How does a small binder hold on to a surface that is greasy in one spot and charged in the next? That is the problem here. The site is built from helices, strands and loops, and its oily side chains sit among lysines, glutamates and a histidine. A binder has to bury hydrophobic groups without stranding its polar ones, and it has to put charge only where charge is welcome.

The target is the ATP11 protein of Theileria annulata, possibly one domain of it. ATP11 proteins are known as assembly factors for the mitochondrial ATP synthase. The binder is a nanobody, a single domain that reaches its target mainly through three loops, CDR1 to CDR3. Every structure and ranking here is computed by a model; nothing has been measured.

Target sequence: MLLSGIRYSLNNIKLNDIMKLQLLKKLSSKDIIEIWKSKNNEKIYSTVMNSEKYMKIKTNSKICKNFIIPIKFNENYYNIFLQFNEKIILFTSLDYIHKFGIKNTNPIIYMTFYDELVKTHDLILLRTNILNNHLNKLQVINLIENTLKFYLDFNLFQWVKLFNLNPKQFNYKQYLNQNKHIFNI

Starting nanobody: QVQLQESGGGLVQAGGSLRLSCAASGRSFGYGAMGWFRQAPGKEREFVAAITGILGSTYDADSVKGRFAISRDNAKNTVYLQMNSLKPEDTAVYYCAAGEGFKSPDSFYRADYWGQGTQVTVSS

A model of the two together, with the target as the first chain:
């Protein structure tokens, strides 16, 4: 199941679109992290990452752009489809893709990697925007943690590779059963 | 496969501070969440604080919010609990925990791995 891409208008791609980059560059990493994390609210999850993890995710996501993560929602769970598009991860419900088709599906969540400070501060700024009311912030934090875990952990990444490179051999029931502890199911 | 060793407990006067440490051993530890629970005599074990493995997001129990701070040094596989403004009701055995399943102060997911505990006693 290889999709051509979720349609999304790409605003705020650059850090300078949302912050005064030249002023940020004059600050210490500690001060930048404090300012950045202060912008959290119910619809925005702002956090940071170091270059080592970022480069590994960047490498792996060039090979494997797509994946699915189940997330608990009320008494059931839903599959969230994610797609890397350069420095953005787009998330949507797999059910929405099934019902409306990929080109008619908007993201419900997106996360942006801002790497403009990597050379000067060894710092990547992360911002996740929650675009609807289907998931609360804790569910979004768990979705992001699980997504990154699958792209960083060697053994978990084998599921991502199977999904992208040998999709007909990807067994969803086996995937879910072997990783129940990660998904809290 | 993961071994957890707590340190830093002891006796402290009310209003004082302590810093607990928990060293994890084992490469299989990976990117799992780590946290602290505590158990006072005659009471159930309760959640104190947790930190996520990848991005380091933190969760604190309401009873310690603003007074305790959890942090993690991934290079040393060590998690810390800075405890400030200690109260006699903070007296308990503090347990380090690790696992994939504990994510929220309102969920009592069972951790996969537990330390042996370190005693914290806060005198008035």

Residues are numbered straight along each chain, not by an antibody scheme. In the starting model, CDR2 does most of the work. The binder's L55 sits among the target's Y45, T47, L126, E145 and L148, while its I54 lies against E145, L148, K149 and L152. T52 and S57 add hydrogen bonds to E145 and Y45. From CDR1, Y31 rests on L152 and D153, and from CDR3, E100 rests on H181. This is our first baseline.

## Trial 1: T52L

The substitution is T52L, in CDR2, and it ranks far worse. The baseline stays. Threonine 52 hydrogen-bonds to the target's E145 and lies against it. With leucine the model settles on no pose it trusts, so there are no new contacts to read. A likely reason is that leucine has no polar group to offer the glutamate.

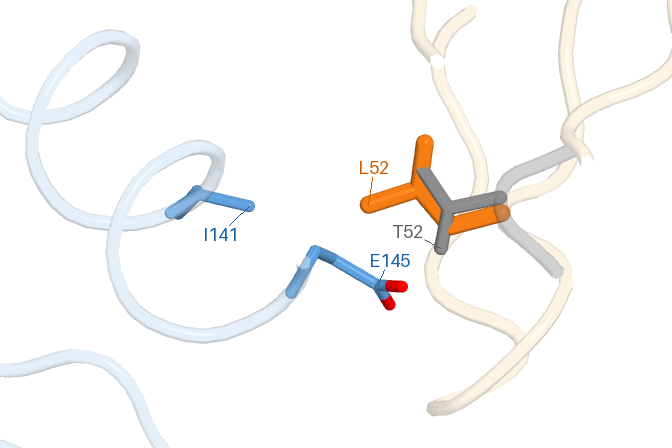
T52L in close-up, with the old side chain gray, the new one orange, and target residues I141 and E145 blue. In every panel, a dashed line is a polar contact in that particular model; the text goes by what most predictions agree on, which may be fewer bonds.

## Trial 2: T52E + G101P

Now T52E comes together with G101P in CDR3. The pair is much less likely to bind, by the model, and we keep the baseline. T52 has the same E145 contacts as before, and G101 makes only slight contact with the target's H181. Neither new residue gets a reliable placement. Glutamate at 52 would set one negative charge near another, which may contribute, but the trial cannot separate that from the proline.

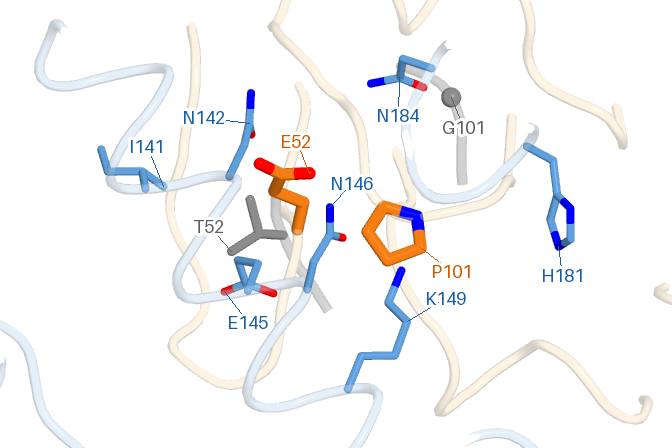
T52E and G101P laid onto the earlier design's pose, near target residues E145, K149 and H181.

## Trial 3: S57T

S57T, also in CDR2, is predicted to bind better, and it becomes the new baseline. Serine 57 hydrogen-bonds to the target's Y45. Threonine keeps that bond and also packs against the tyrosine. The change adds a single methyl group, and that extra nonpolar surface beside an aromatic ring plausibly accounts for the gain.

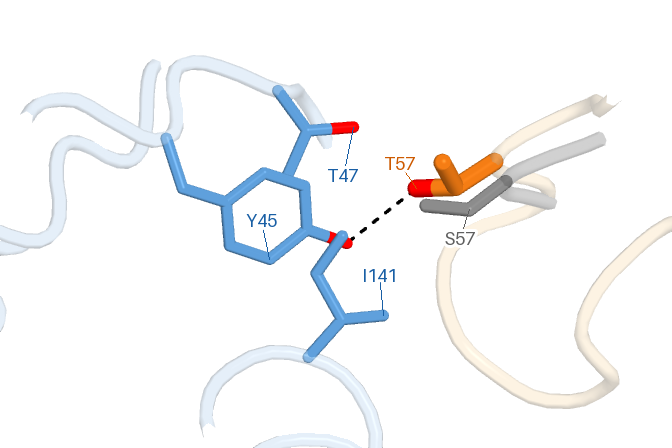
S57T in close-up, beside target residues Y45, T47 and I141.

## Trial 4: L55I + F102T

Two substitutions go in together, L55I in CDR2 and F102T in CDR3. Computed binding goes down sharply, so the S57T design remains the baseline. There, L55 touches Y45, T47, M49, L126, E145 and L148 of the target, and its backbone hydrogen-bonds to E145. The backbone of F102 bonds to N142. The variant has no dependable pose. Threonine gives up a large aromatic surface and isoleucine changes the shape of the side chain, but we can't say which matters more.

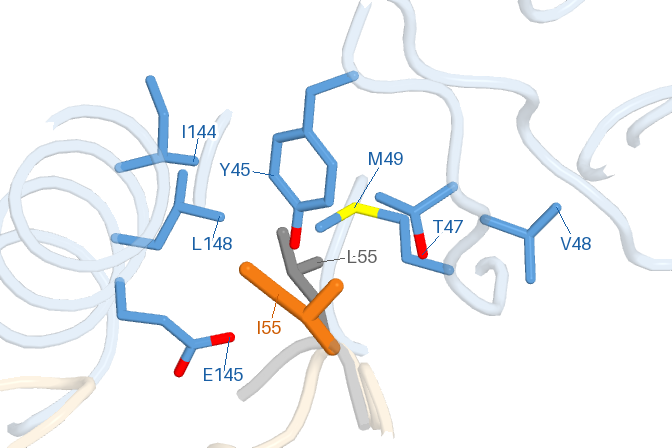
L55I laid onto the earlier design's pose, among target residues Y45, T47, M49, E145 and L148.

## Trial 5: T52N

Back to position 52, this time with T52N alone. It ranks far worse, and the baseline is unchanged. The threonine's bond to E145 and its packing there are the contacts at stake, and the model finds no trustworthy arrangement to replace them. Asparagine can also hydrogen-bond, so polarity alone does not seem to be enough here. The contacts don't tell us what else is missing.

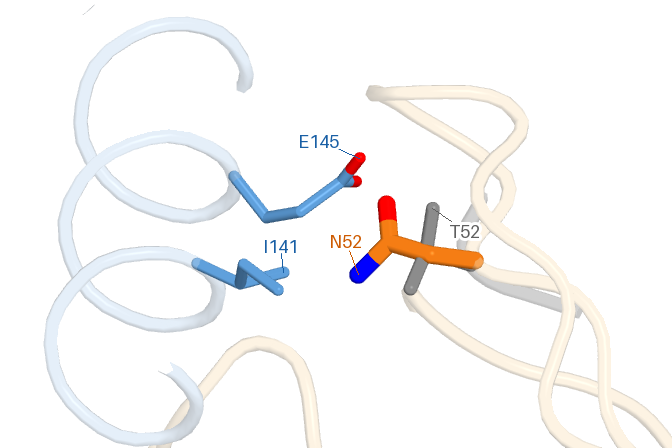
T52N laid onto the earlier design's pose, near target residues I141 and E145.

## Trial 6: L55Y + G101P

Here L55Y joins G101P. By the model, this pair is far less likely to bind than the baseline, which we keep. L55 is the leucine enclosed by Y45, T47, M49, L126, E145 and L148; G101 only brushes N142 in this baseline. Neither replacement is placed with confidence. Tyrosine is larger than leucine and carries a polar hydroxyl, so a poor fit is plausible, though the proline could be to blame as well.

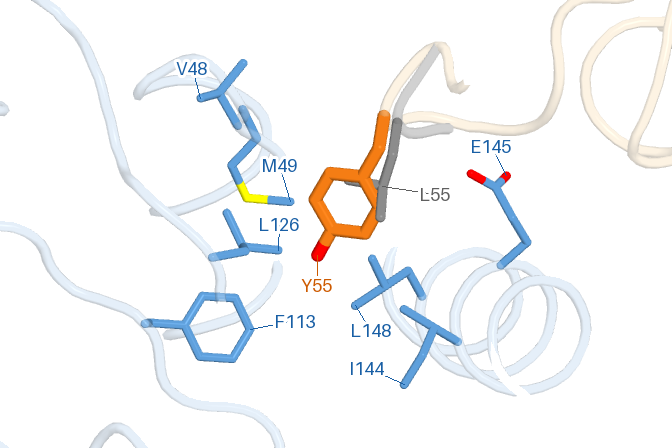
L55Y laid onto the earlier design's pose, among target residues M49, L126, E145 and L148.

## Trial 7: G101R

G101R tests the CDR3 glycine by itself. It ranks worse, though not drastically so, and the baseline holds. The new arginine packs against the target's N184, which glycine did not do. Meanwhile the neighboring F102 loses its backbone hydrogen bond to N142. One reading is that the bulky side chain gains a contact of its own at the expense of its neighbor's.

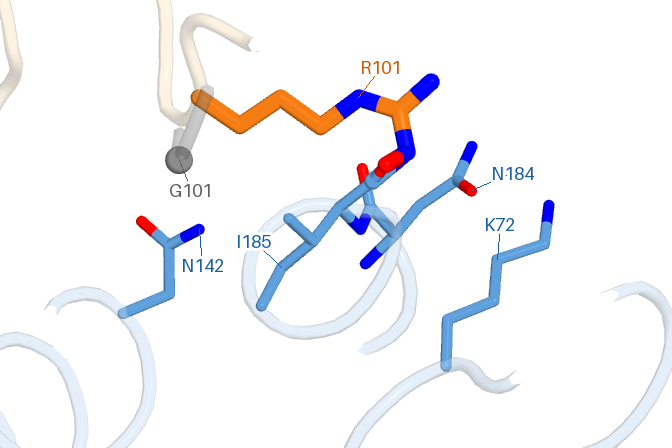
G101R in close-up, near target residues K72, N142 and N184.

## Trial 8: L55R

With L55R, a positive charge replaces the CDR2 leucine. It is predicted to bind much worse, and the baseline goes on unchanged. The leucine's broad packing and its backbone bond to E145 have no reliable counterpart in the variant. E145 might look like a partner for arginine, yet most of the leucine's surroundings are uncharged, and burying a charge there is probably costly.

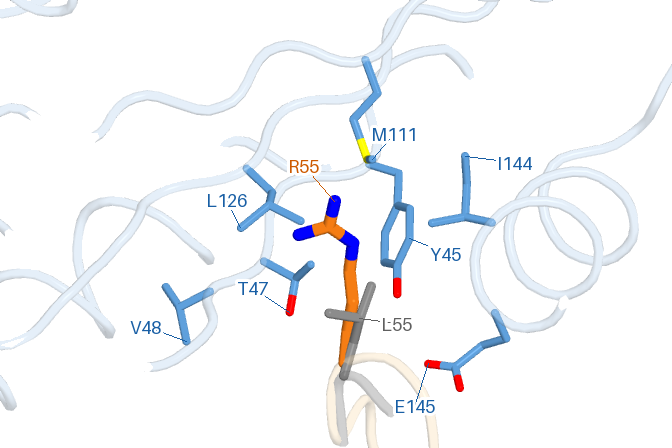
L55R laid onto the earlier design's pose, among target residues Y45, T47, L126 and E145.

## Trial 9: T57N

T57N revisits the position that S57T changed. Computed binding falls a long way, and T57 stays in the baseline. Threonine both hydrogen-bonds to Y45 and packs on it, whereas asparagine is left without a confident pose. It is polar but lacks the methyl group, and its amide is bulkier than the hydroxyl of serine or threonine. That may be why it does not substitute for either.

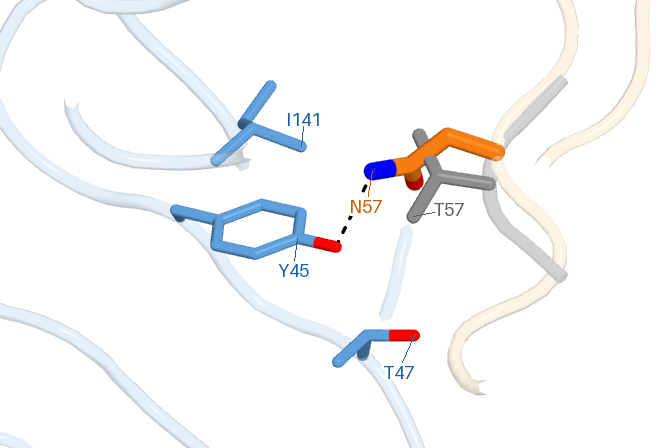
T57N in close-up, beside target residues Y45, T47 and I141.

## Trial 10: L55Y

This is L55Y without the proline. It still ranks far worse, so the baseline stands, and tyrosine at 55 is enough by itself to spoil the prediction. Again the model offers no trusted pose to set against the leucine's contacts with Y45, T47, M49, L126, E145 and L148. The larger, more polar side chain seems unsuited to the leucine's place.

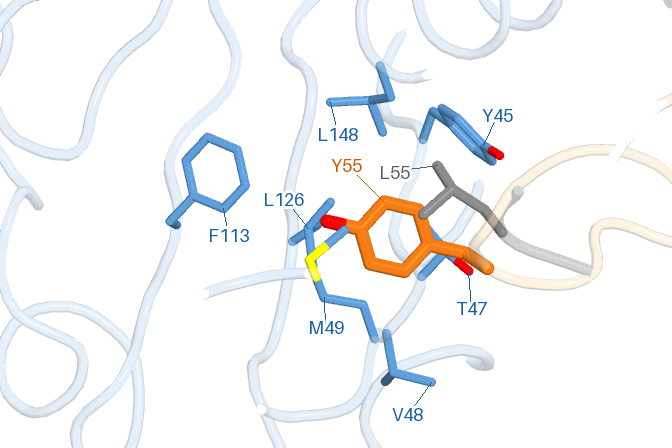
L55Y laid onto the earlier design's pose, among target residues Y45, M49, L126 and L148.

## Trial 11: Y31L + G53R

Y31L in CDR1 is paired with G53R in CDR2. The result is level with the baseline, which is kept. Y31 packs on K149, L152 and D153 of the target; L31 instead makes a backbone hydrogen bond to K149. R53 retains the backbone bond to E145 that G53 had. Elsewhere E100 gains packing on N184, while I54 loses a backbone bond to K53 and its packing on L152. Gains and losses may roughly cancel.

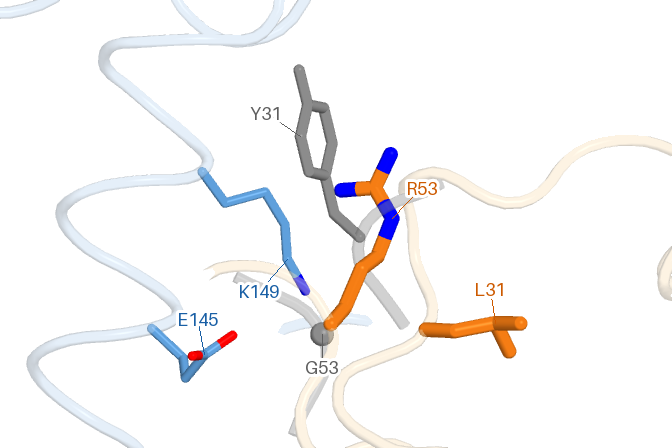
Y31L and G53R, with the old binder laid onto the new pose, near target residues E145 and K149.

## Trial 12: Y31L + K103F

Y31L returns, now with K103F in CDR3. This pair is far more likely to bind, by the model, and both substitutions enter the baseline. L31 packs on D153 only, and F103 has no steady contact with the target, where K103 barely met L138 and N184. I54 now packs on K53, T57 reaches I141, and E100 hydrogen-bonds to H181. Against that, E100 gives up a salt bridge with K149, and L55 its packing on Y45. Such a mixed tally does not explain so large a gain, and the pair's effects can't be separated.

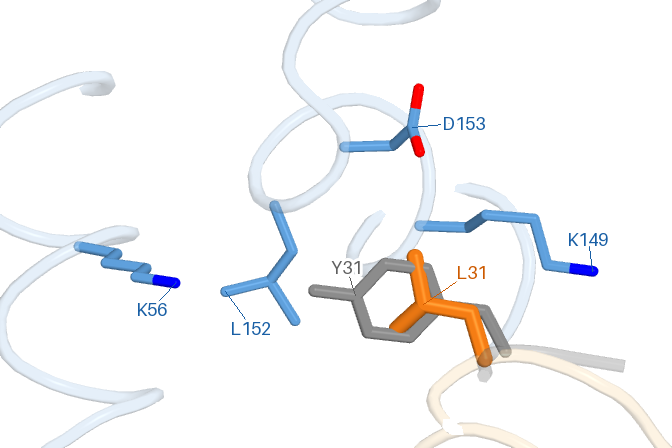
Y31L in close-up, near target residues K149, L152 and D153.

## Trial 13: S107K

S107K, in CDR3, ranks better and is carried forward. The lysine itself has no steady contact with the target; the serine only grazed N184. The backbone of G30 gains a hydrogen bond to K149, but L31 loses its packing on D153, G53 its backbone bond to E145, and E100 its hydrogen bond to H181. The contacts leave this improvement unexplained.

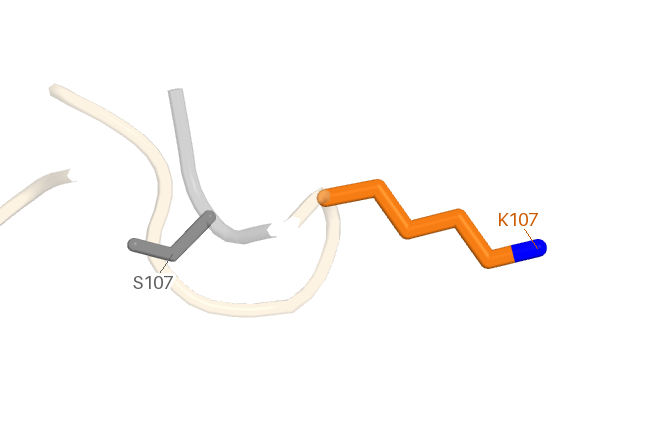
S107K, with the old binder laid onto the new pose and no target residue close enough to be drawn.

## Trial 14: Y109R

Y109R, again in CDR3, is predicted to bind worse, and the baseline keeps its tyrosine. Y109 hydrogen-bonds to the backbone of the target's K72 and packs on K72 and N184. Arginine holds none of this. Contacts return at L31, G53 and E100, while G30 loses its bond to K149. Placing a positive charge near a lysine is a plausible handicap, on top of the lost aromatic ring.

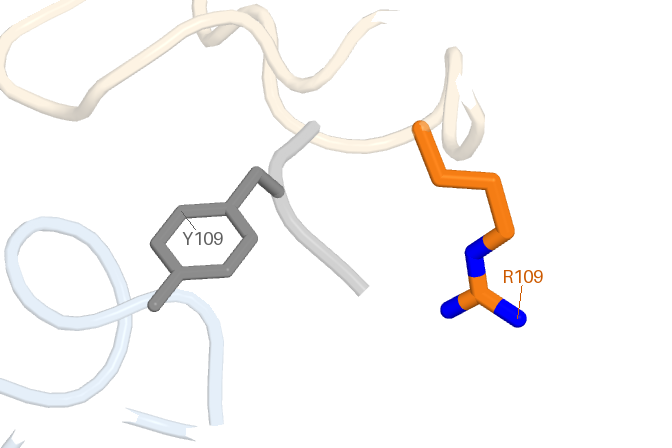
Y109R, with the old binder laid onto the new pose and no target residue close enough to be drawn.

## Trial 15: D112S

D112S shortens a CDR3 side chain and removes its charge. Computed binding goes down, and the baseline is retained. D112 hydrogen-bonds to the target's H181; S112 makes no steady contact. E100 picks up a hydrogen bond to that same histidine, yet this does not restore the ranking, and G30 loses its bond to K149. Serine is probably too short to replace the aspartate.

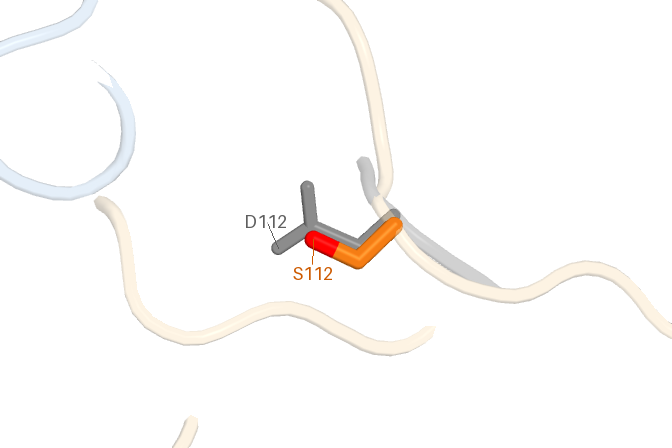
D112S, with the old binder laid onto the new pose and no target residue close enough to be drawn.

## Where the design ends up

The best design overall is the baseline from trial 13, carrying Y31L, S57T, K103F and S107K. It ranks far better than the starting nanobody, with a confident predicted interface.

Final nanobody: QVQLQESGGGLVQAGGSLRLSCAASGRSFGLGAMGWFRQAPGKEREFVAAITGILGTTYDADSVKGRFAISRDNAKNTVYLQMNSLKPEDTAVYYCAAGEGFFSPDKFYRADYWGQGTQVTVSS

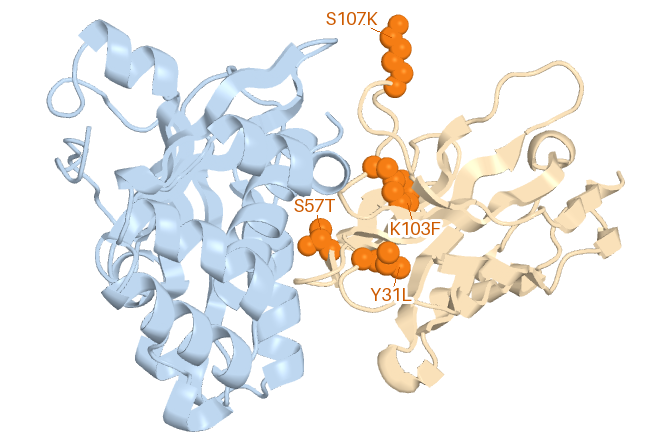
The whole final complex, with the target pale blue, the binder pale orange, and the side chains of Y31L, S57T, K103F and S107K as orange spheres.

## What this target wants from a binder

The predictions favor a CDR2 that fits closely. Position 55 wants leucine, set among T47, M49, L126, E145 and L148: tyrosine and arginine each fail alone, and isoleucine fails in company with F102T. Position 52 wants threonine beside E145; leucine and asparagine fail alone, and glutamate fails alongside G101P. Position 57 wants a small hydroxyl side chain facing Y45, with threonine ahead of serine and asparagine far behind. I54, packed on E145, L148, K149 and L152, was never varied, so its importance is only inferred.

In CDR3, the model prefers an aromatic tyrosine at 109 by K72 and N184, and an aspartate at 112 for H181. F102 packs on L138, I141 and N142 and looks worth keeping, though it was changed only together with L55. Glycine at 101 does better than arginine; proline was never tried there by itself.

Leucine at 31 with phenylalanine at 103 is favored as a pair, and lysine at 107 is favored too, though direct contacts don't show why. What to avoid is clearer: charge or extra bulk in place of L55, loss of the threonine at 52, and positive charge beside K72.